# Editing a nanobody against a fish C-type lectin domain

The chemical problem at this site is a mixed surface. Exposed leucines and a tyrosine lie among acidic, basic and amide side chains, many of them on loops. A binder has to cover the greasy parts without burying polar groups that then have no partner. The target is a C-type lectin domain-containing protein from Percomorphaceae, possibly just one domain of it, and the binder is a nanobody.

Target sequence: MILLLFLFSLALGAPSESPSDGNEVTLQCDDHRVKLLRGSCPPFWYSFNGRCYKYVATHMSWADAELYCVSQRANLVSIHSREEEEFVKSLIKNFDHAQRYTWIGLSDLHKEGRWMWSDGCAVSFTHWNAGEPNNGLGGKTEHCVHSIGDLNKWNDQQCSLNLPSVCATRINCP

Starting nanobody: DVQLQASGGGSVQAGGSLRLSCVASQNISDFDETGWYRQVPGSQRERVALIIEDQLLYAGSVEGRFTISRDNAKNSIYLQMNNLKPEDSAVYYCRAMGKGEYWGQGTQVTVSS

Structure prediction before any mutation:
């Protein structure tokens, strides 16, 4: 639905056709209903547990995606629980039914093996795909993390790869 | 289920070339990621070259010497390996990632000095 909102806003100039109060996007994905609520978040940002999130469809490097989120007074998303991860997956699926690779805010750019969220929160929850992070023999060039949407897991990757991303507003870290 | 068949390995002298092929039993364009990994005995598999959303990524040790490509009509991915070095000797595996993870059976590359 939000993809339709963005397309309508850019191509047609019309507001969302959501059947709710105009602040909701409802998707039917597989056997689950997904409902994205704006709440008190700005337009095209969606609420989960007092935090606002935005899917950014533009394919950018990890660094450019982080800078875009910062320009929006946010960071690439940090994920602190399985419930938050499920919400982020639902957000991605709302805008990309194929659930292609999507940047999140985790990296070890400062020191190999030392994973840090770009928003400064401590890293306590992780959901690595089996065998990740793999520290390949290619000089450890995979310092940035994206979701693997259909597996609901994370993979480290070269930071120069252009992917969509999720921004999230800053919070008091859990 | 998805099957991947790797081929094209062999023995060459240092400085030589080989081209690896991997044929998929399903439409290769349905995968989010396809590429090549390699493994020497006693080591973990390492990434060599990947195709993700038409973007090409290479390990630093092979950049400028190896070229990955895809032919959707033949459901195939290829690895052109030029200026081969003894340290390129390994079993090479193709991989496809999408709604699951699939590996080819591997093909041996041996580069002699």
């Amino acid at each position: 639905m939000i993809l339709l909102l963005f397309l309508f806003s850019l191509a047609l100039g019309a507001p969302s056709e959501s059947p709710s109060d105009g602040n909701e996007v409802t998707l039917q994905c597989d056997d689950h209903r997904v409902k994205l609520l704006r709440g008190s978040c700005p337009p095209f940002w969606y609420s989960f547990n007092g935090r606002c999130y935005k899917y950014v469809a533009t394919h950018m490097s990890w660094a450019d995606a982080e800078l875009y989120c910062v320009s929006q007074r946010a960071n690439l998303v940090s994920i602190h629980s399985r419930e938050e991860e499920e919400f982020v997956k639902s957000l991605i699926k709302n805008f990309d039914h194929a659930q292609r690779y999507t940047w999140i805010g985790l990296s070890d750019l400062h020191k190999e093996g030392r994973w840090m969220w770009s928003d400064g929160c401590a890293v306590s929850f992780t959901h690595w795909n089996a065998g990740e992070p793999n520290n390949g023999l290619g000089g450890k060039t995979e310092h940035c993390v994206h979701s693997i949407g259909d597996l609901n897991k994370w993979n480290d990757q070269q930071c120069s790869l252009n992917l969509p991303s999720v921004c999230a507003t800053r919070i008091n870290c859990p | 289920d998805v099957q991947l068949q790797a081929s094209g390995g062999g023995s060459v002298q240092a400085g030589g070339s080989l081209r690896l092929s991997c044929v998929a039993s399903q439409n290769i364009s349905d995968f989010d990621e396809t590429g090549w990994y390699r493994q020497v005995p006693g080591s973990q598999r390492e990434r060599v070259a990947l195709i993700i959303e038409d973007q090409l990524l290479y390990a630093g040790s092979v950049e400028g010497r190896f070229t990955i490509s895809r032919d959707n009509a033949k459901n195939s991915i290829y690895l052109q390996m030029n200026n081969l070095k003894p340290e390129d000797s390994a079993v090479y595996y193709c991989r496809a990632m999408g709604k699951g993870e699939y590996w080819g059976q591997g093909t041996q590359v041996t580069v002699s000095s």

Numbering runs sequentially along each chain, with no antibody scheme. All structures and binding effects here are computed predictions, not experimental results. Each round makes one edit to the baseline, meaning the best design so far.

## Round 1: A59W

A59W, in CDR2, comes out ahead of the starting design in the prediction. The alanine only grazes the target's Gly138 and Gln158, whereas tryptophan lies against Glu142 and Gln158 and hydrogen-bonds to Glu142. An indole offers both a broad face and an NH donor, which plausibly suits this polar patch. Trp59 joins the baseline.

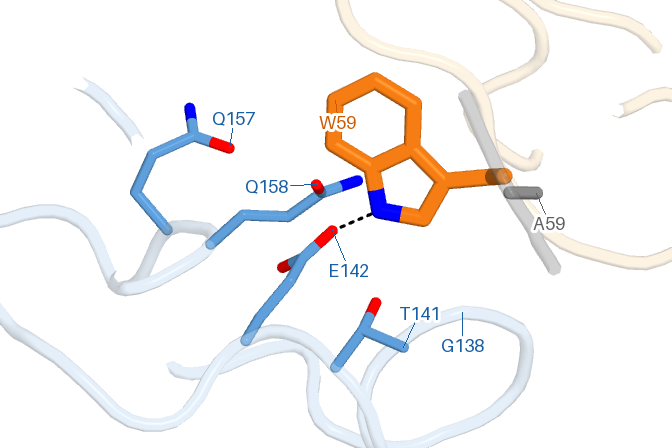
A59W near the target's Glu142, Gln157 and Gln158, with the old side chain gray, the new one orange and target residues blue. Throughout, dashed lines are the polar contacts of just the one model drawn; a bond that most other predictions lack is treated as absent in the text.

## Round 2: D32L

The prediction puts D32L, in CDR1, ahead of the baseline. Aspartate rests on the target's Tyr101, while leucine settles against Arg100, and the binder's Met97 loses touch with the target's Ile148. In the starting design Asp32 also sits near the target's Asp150, so removing a like charge may help, as may pairing leucine with arginine's hydrocarbon stem. The edit is kept.

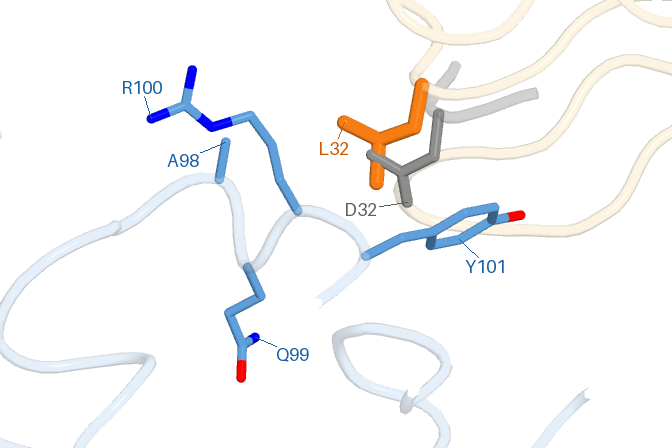
D32L beside the target's Gln99, Arg100 and Tyr101.

## Round 3: M97P

With M97P in CDR3, the design falls far behind in the prediction. Methionine reaches the target's Leu151, but proline makes no lasting contact. Its ring is short and constrains the backbone, so it probably costs reach and may also distort the loop. Met97 stays.

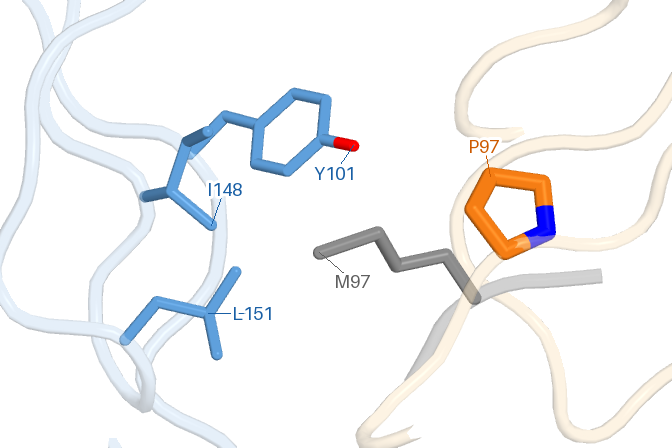
M97P with the target's Tyr101, Ile148 and Leu151.

## Round 4: E53F

E53F, in CDR2, comes out far behind in the prediction. The glutamate hydrogen-bonds to the target's His59 and forms a salt bridge with Arg100. Phenylalanine touches these residues and Leu163 too, but has no polar group to offer. Extra nonpolar contact seems a poor trade here, and Glu53 remains.

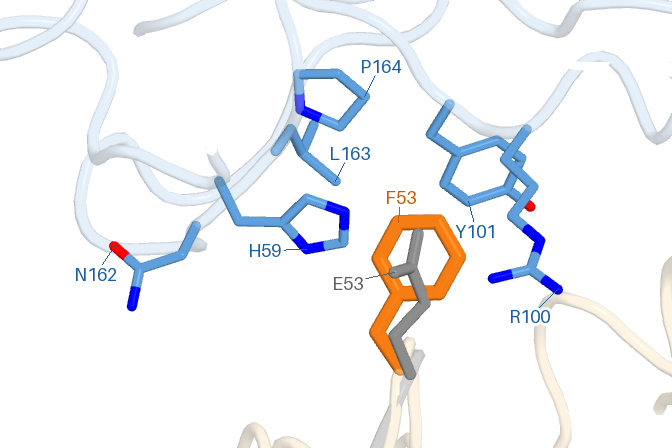
E53F among the target's His59, Arg100 and Leu163.

## Round 5: L57F

Another CDR2 edit, L57F, lands far behind the baseline in the prediction. Phenylalanine meets the same target residues as leucine, Gln158 and Leu161, but the whole pose moves. The binder's Ile52, Glu53 and Lys99 pick up contacts, while its framework Arg47 loses salt bridges to the target's Glu132 and Glu142 and a hydrogen bond to Asn155. The larger ring may be accommodated at the expense of that network, so leucine is retained.

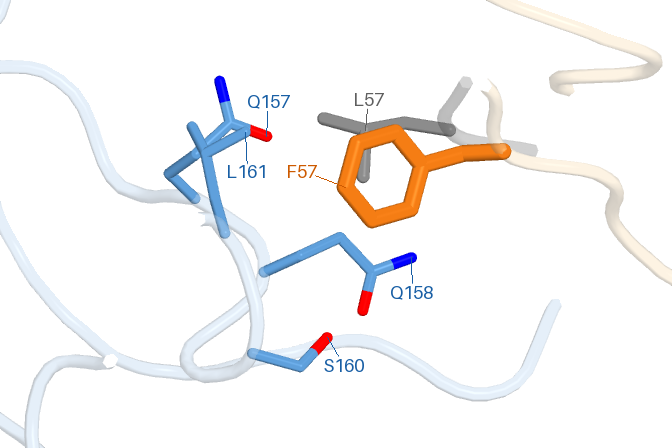
L57F next to the target's Gln158 and Leu161.

## Round 6: I52N

I52N leaves the design far behind in the prediction. In the baseline, this CDR2 isoleucine lies against the target's Tyr101 and Leu161. With asparagine, the complex cannot be placed reliably, so there are no new contacts to interpret. An amide is presumably a poor substitute between an aromatic ring and a leucine, and the edit is dropped.

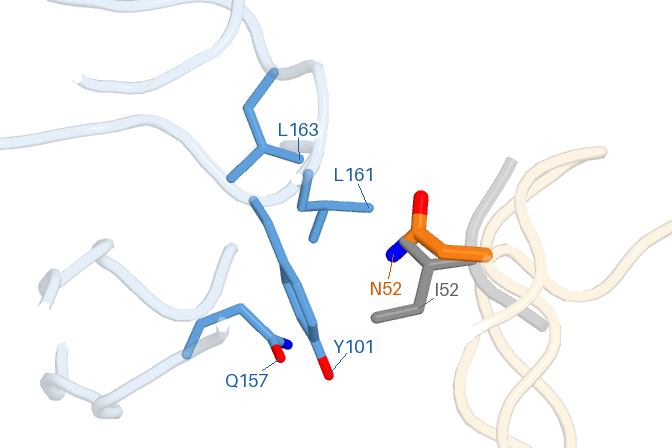
I52N with the target's Tyr101, Leu161 and Leu163.

## Round 7: L32E

For L32E, the predicted result is far behind the baseline. Leucine's contact with the target's Arg100 disappears, and glutamate finds no consistent partner. The binder also moves, breaking the links from its Arg47 to the target's Glu132 and Asn155, and the hydrogen bond from its Trp59 to Glu142. A nearby arginine does not guarantee a salt bridge, and as with aspartate, an acid seems ill suited here. Leu32 stays.

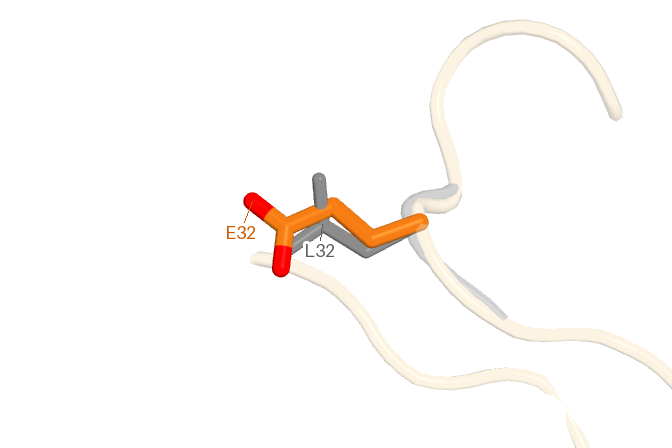
L32E, with the old binder laid onto the new pose and no target residue near enough to draw.

## Round 8: G98H

G98H, in CDR3, moves the design ahead in the prediction. Glycine only brushes the target's Asp150, and histidine has no persistent target contact of its own. However, the backbone of the binder's Gly100 now hydrogen-bonds to Asp150. The benefit may be indirect, since replacing a flexible glycine can favor a different loop shape. His98 is carried forward.

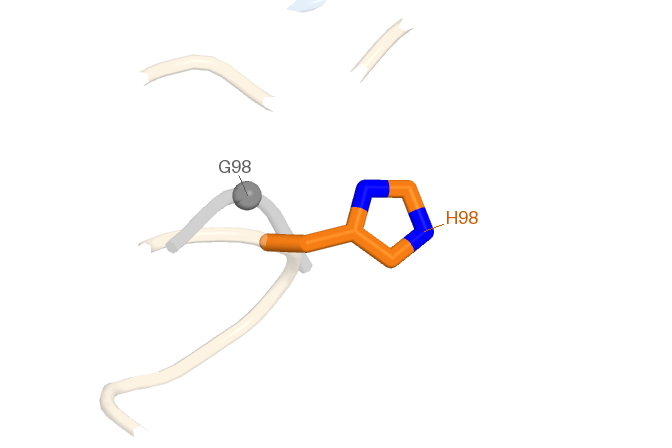
G98H, with no target residue close enough to be shown.

## Round 9: L57W

L57W comes out far behind in the prediction. Leucine's fit against the target's Gln158 and Leu161 gives way to a complex with no dependable arrangement. Taken with phenylalanine, this suggests limited room for large rings at position 57. The baseline is unchanged.

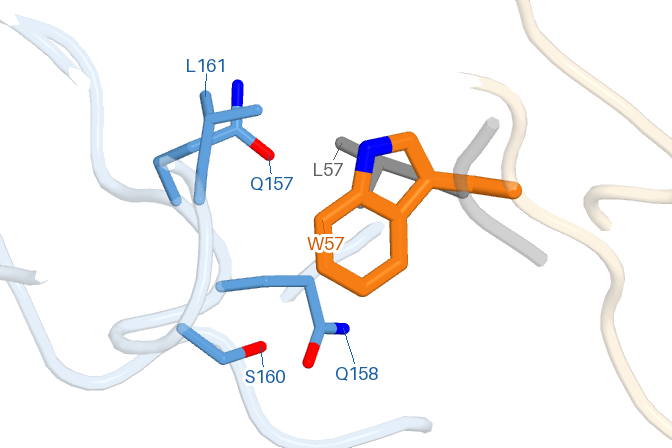
L57W near the target's Gln157, Gln158 and Leu161.

## Round 10: L57N

The prediction also places L57N far behind. Asparagine is close to leucine in size, yet it only skims the target's Gln158 and Leu161. Avoiding bulk is apparently not enough, and the position probably needs a nonpolar surface too. Leucine remains.

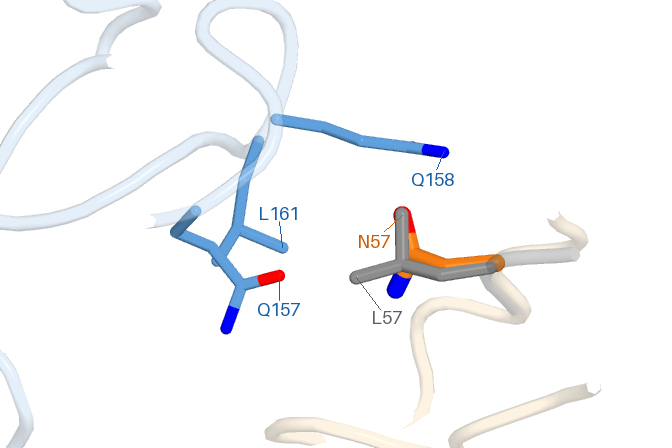
L57N alongside the target's Gln158 and Leu161.

## Round 11: M97H

M97H comes out ahead in the prediction. Where methionine touches the target's Leu151, histidine nestles against Tyr101, Ile148 and Asp150, hydrogen-bonding to the tyrosine and the aspartate. Meanwhile the binder's Glu101 takes up contact with the target's Leu151 and hydrogen-bonds to Asn129. A flat ring that can donate and accept hydrogen bonds seems well matched to this partly polar spot. His97 enters the baseline.

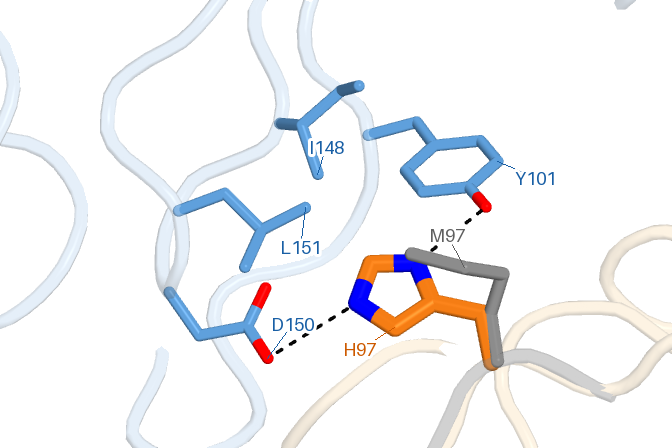
M97H among the target's Tyr101, Ile148, Asp150 and Leu151.

## Round 12: L57P

With L57P, the design drops far behind in the prediction. Proline does not maintain leucine's contacts with the target's Gln158 and Leu161. The binder's Val48 gains the target's Leu137, but its Trp59 loses Gln158 and its Glu101 loses Asn129 and Leu151. Such scattered changes suggest that a backbone disturbance spreads through the interface, and the edit is discarded.

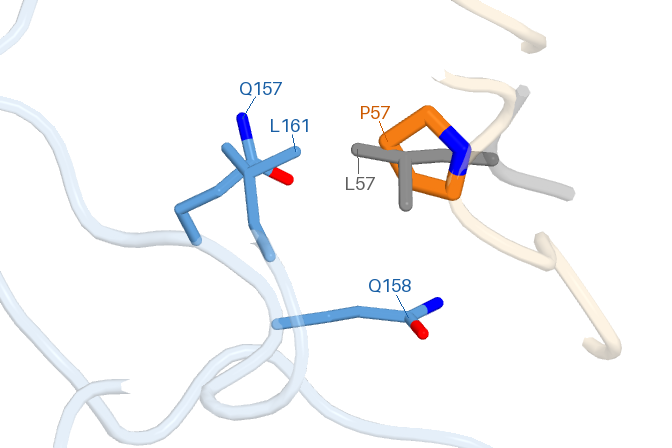
L57P with the target's Gln157, Gln158 and Leu161.

## Round 13: E53R

E53R finishes far behind in the prediction. Glutamate's pairing with the target's His59 and Arg100 is given up, and no trustworthy pose emerges. A long, positive side chain facing Arg100 would be expected to repel it and may crowd it as well. Glu53 is retained.

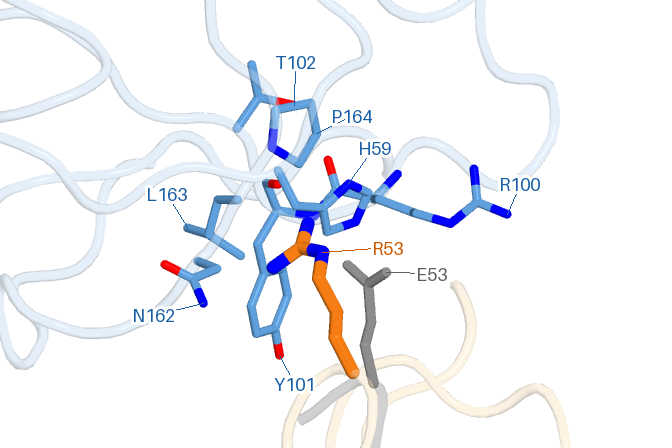
E53R, with the variant laid onto the earlier design's pose near the target's His59 and Arg100.

## Round 14: L57D

L57D comes out behind in the prediction, though less severely than the other edits at this position. Aspartate trades leucine's close fit against the target's Gln158 and Leu161 for a hydrogen bond to Gln158, and the binder's Trp59 gains contact with the target's His143. That bond may partly offset the lost nonpolar surface, which would explain why aspartate fares better than asparagine. Leu57 stays.

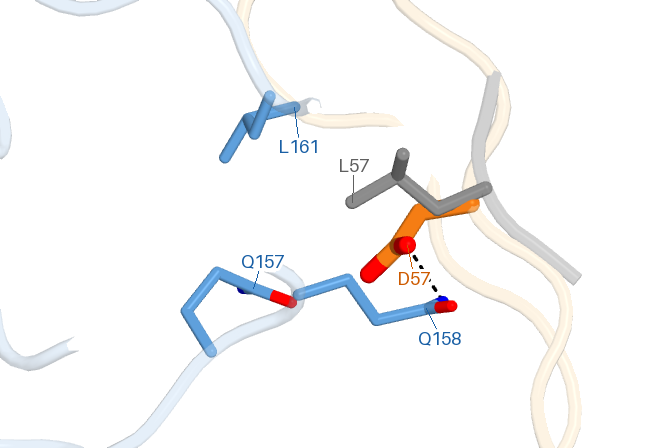
L57D beside the target's Gln158 and Leu161.

## Round 15: L32V

The prediction leaves L32V behind the baseline. Leucine at this stage touches the target's Arg100 and Tyr101, and so does valine, while the binder's His97 adds contact with the target's Leu151. The contacts do not explain the decline, although the shorter side chain may fill the space less well. Leucine is kept.

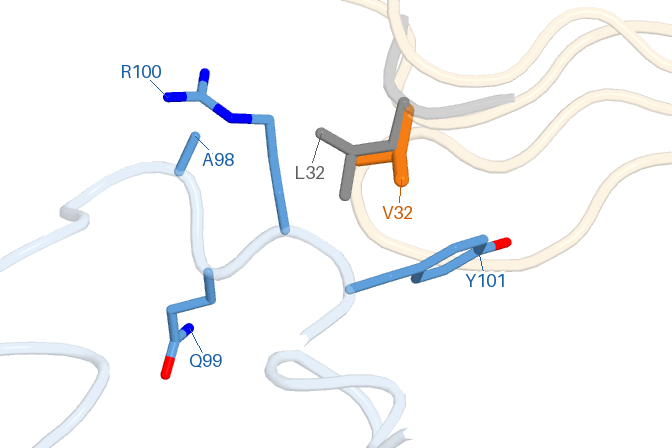
L32V next to the target's Arg100 and Tyr101.

## Round 16: Q55I

Q55I, in CDR2, ends up far behind in the prediction. Glutamine lies along the target's Leu161 and Asn162 and hydrogen-bonds to the Asn162 backbone. With isoleucine, the binder's placement becomes uncertain. Its side chain cannot make that bond, which may matter more than added greasiness beside Leu161. The baseline keeps Gln55.

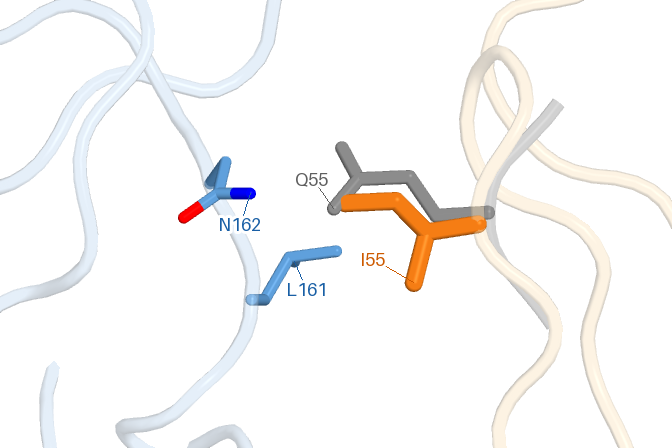
Q55I, with the variant superimposed on the earlier design's pose beside the target's Leu161 and Asn162.

## Round 17: E53N

E53N comes out about level with the baseline in the prediction. Asparagine still touches the target's His59, but lacks glutamate's hydrogen bond to it and the salt bridge to Arg100. Those interactions therefore look dispensable, and phenylalanine and arginine may have suffered more from their own bulk or chemistry than from losing them. With no clear gain, Glu53 stays.

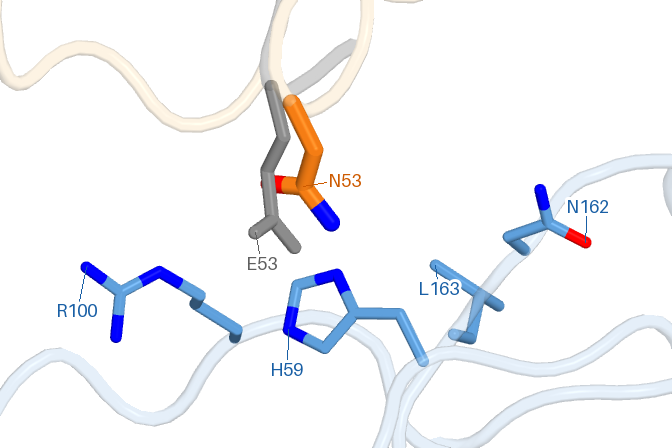
E53N near the target's His59 and Arg100.

## The resulting design

The best design overall is the baseline from round 11, carrying D32L, A59W, M97H and G98H. It comes out far ahead of the starting nanobody in the prediction, and its interface is modelled with confidence.

Final sequence: DVQLQASGGGSVQAGGSLRLSCVASQNISDFLETGWYRQVPGSQRERVALIIEDQLLYWGSVEGRFTISRDNAKNSIYLQMNNLKPEDSAVYYCRAHHKGEYWGQGTQVTVSS

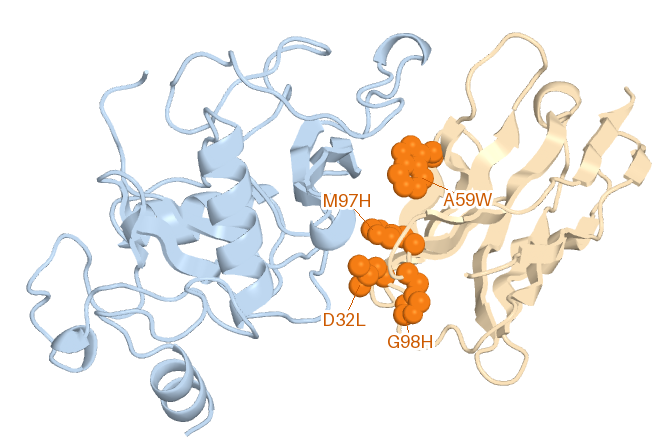
The whole final complex, with the target pale blue, the binder pale orange and side chains that differ from the start as orange spheres.

## What this target wants from a binder

The predictions favor aliphatic side chains around the target's Tyr101 and Leu161: isoleucine at binder position 52 and leucine at 32 and 57. Beside these, they favor groups that combine close contact with hydrogen bonding. These are Gln55 against the target's Asn162, Trp59 against Glu142, and His97 against Tyr101 and Asp150. His98 is preferred to glycine, probably through loop shape, and position 53 accepts glutamate or asparagine.

The modelled interface also draws on unedited binder residues. Arg47 pairs with the target's Glu132 and Glu142, Glu33 bonds to Tyr101, and the Tyr58 backbone bonds to Gln158. Their individual worth is untested, though both edits that shift the pose and disrupt Arg47's network fall far behind.

The predictions disfavor acids or the shorter valine at 32, asparagine at 52, phenylalanine or arginine at 53, isoleucine at 55, and proline at 97. Position 57 looks especially selective, with aromatic, polar and proline replacements all predicted to do worse than leucine.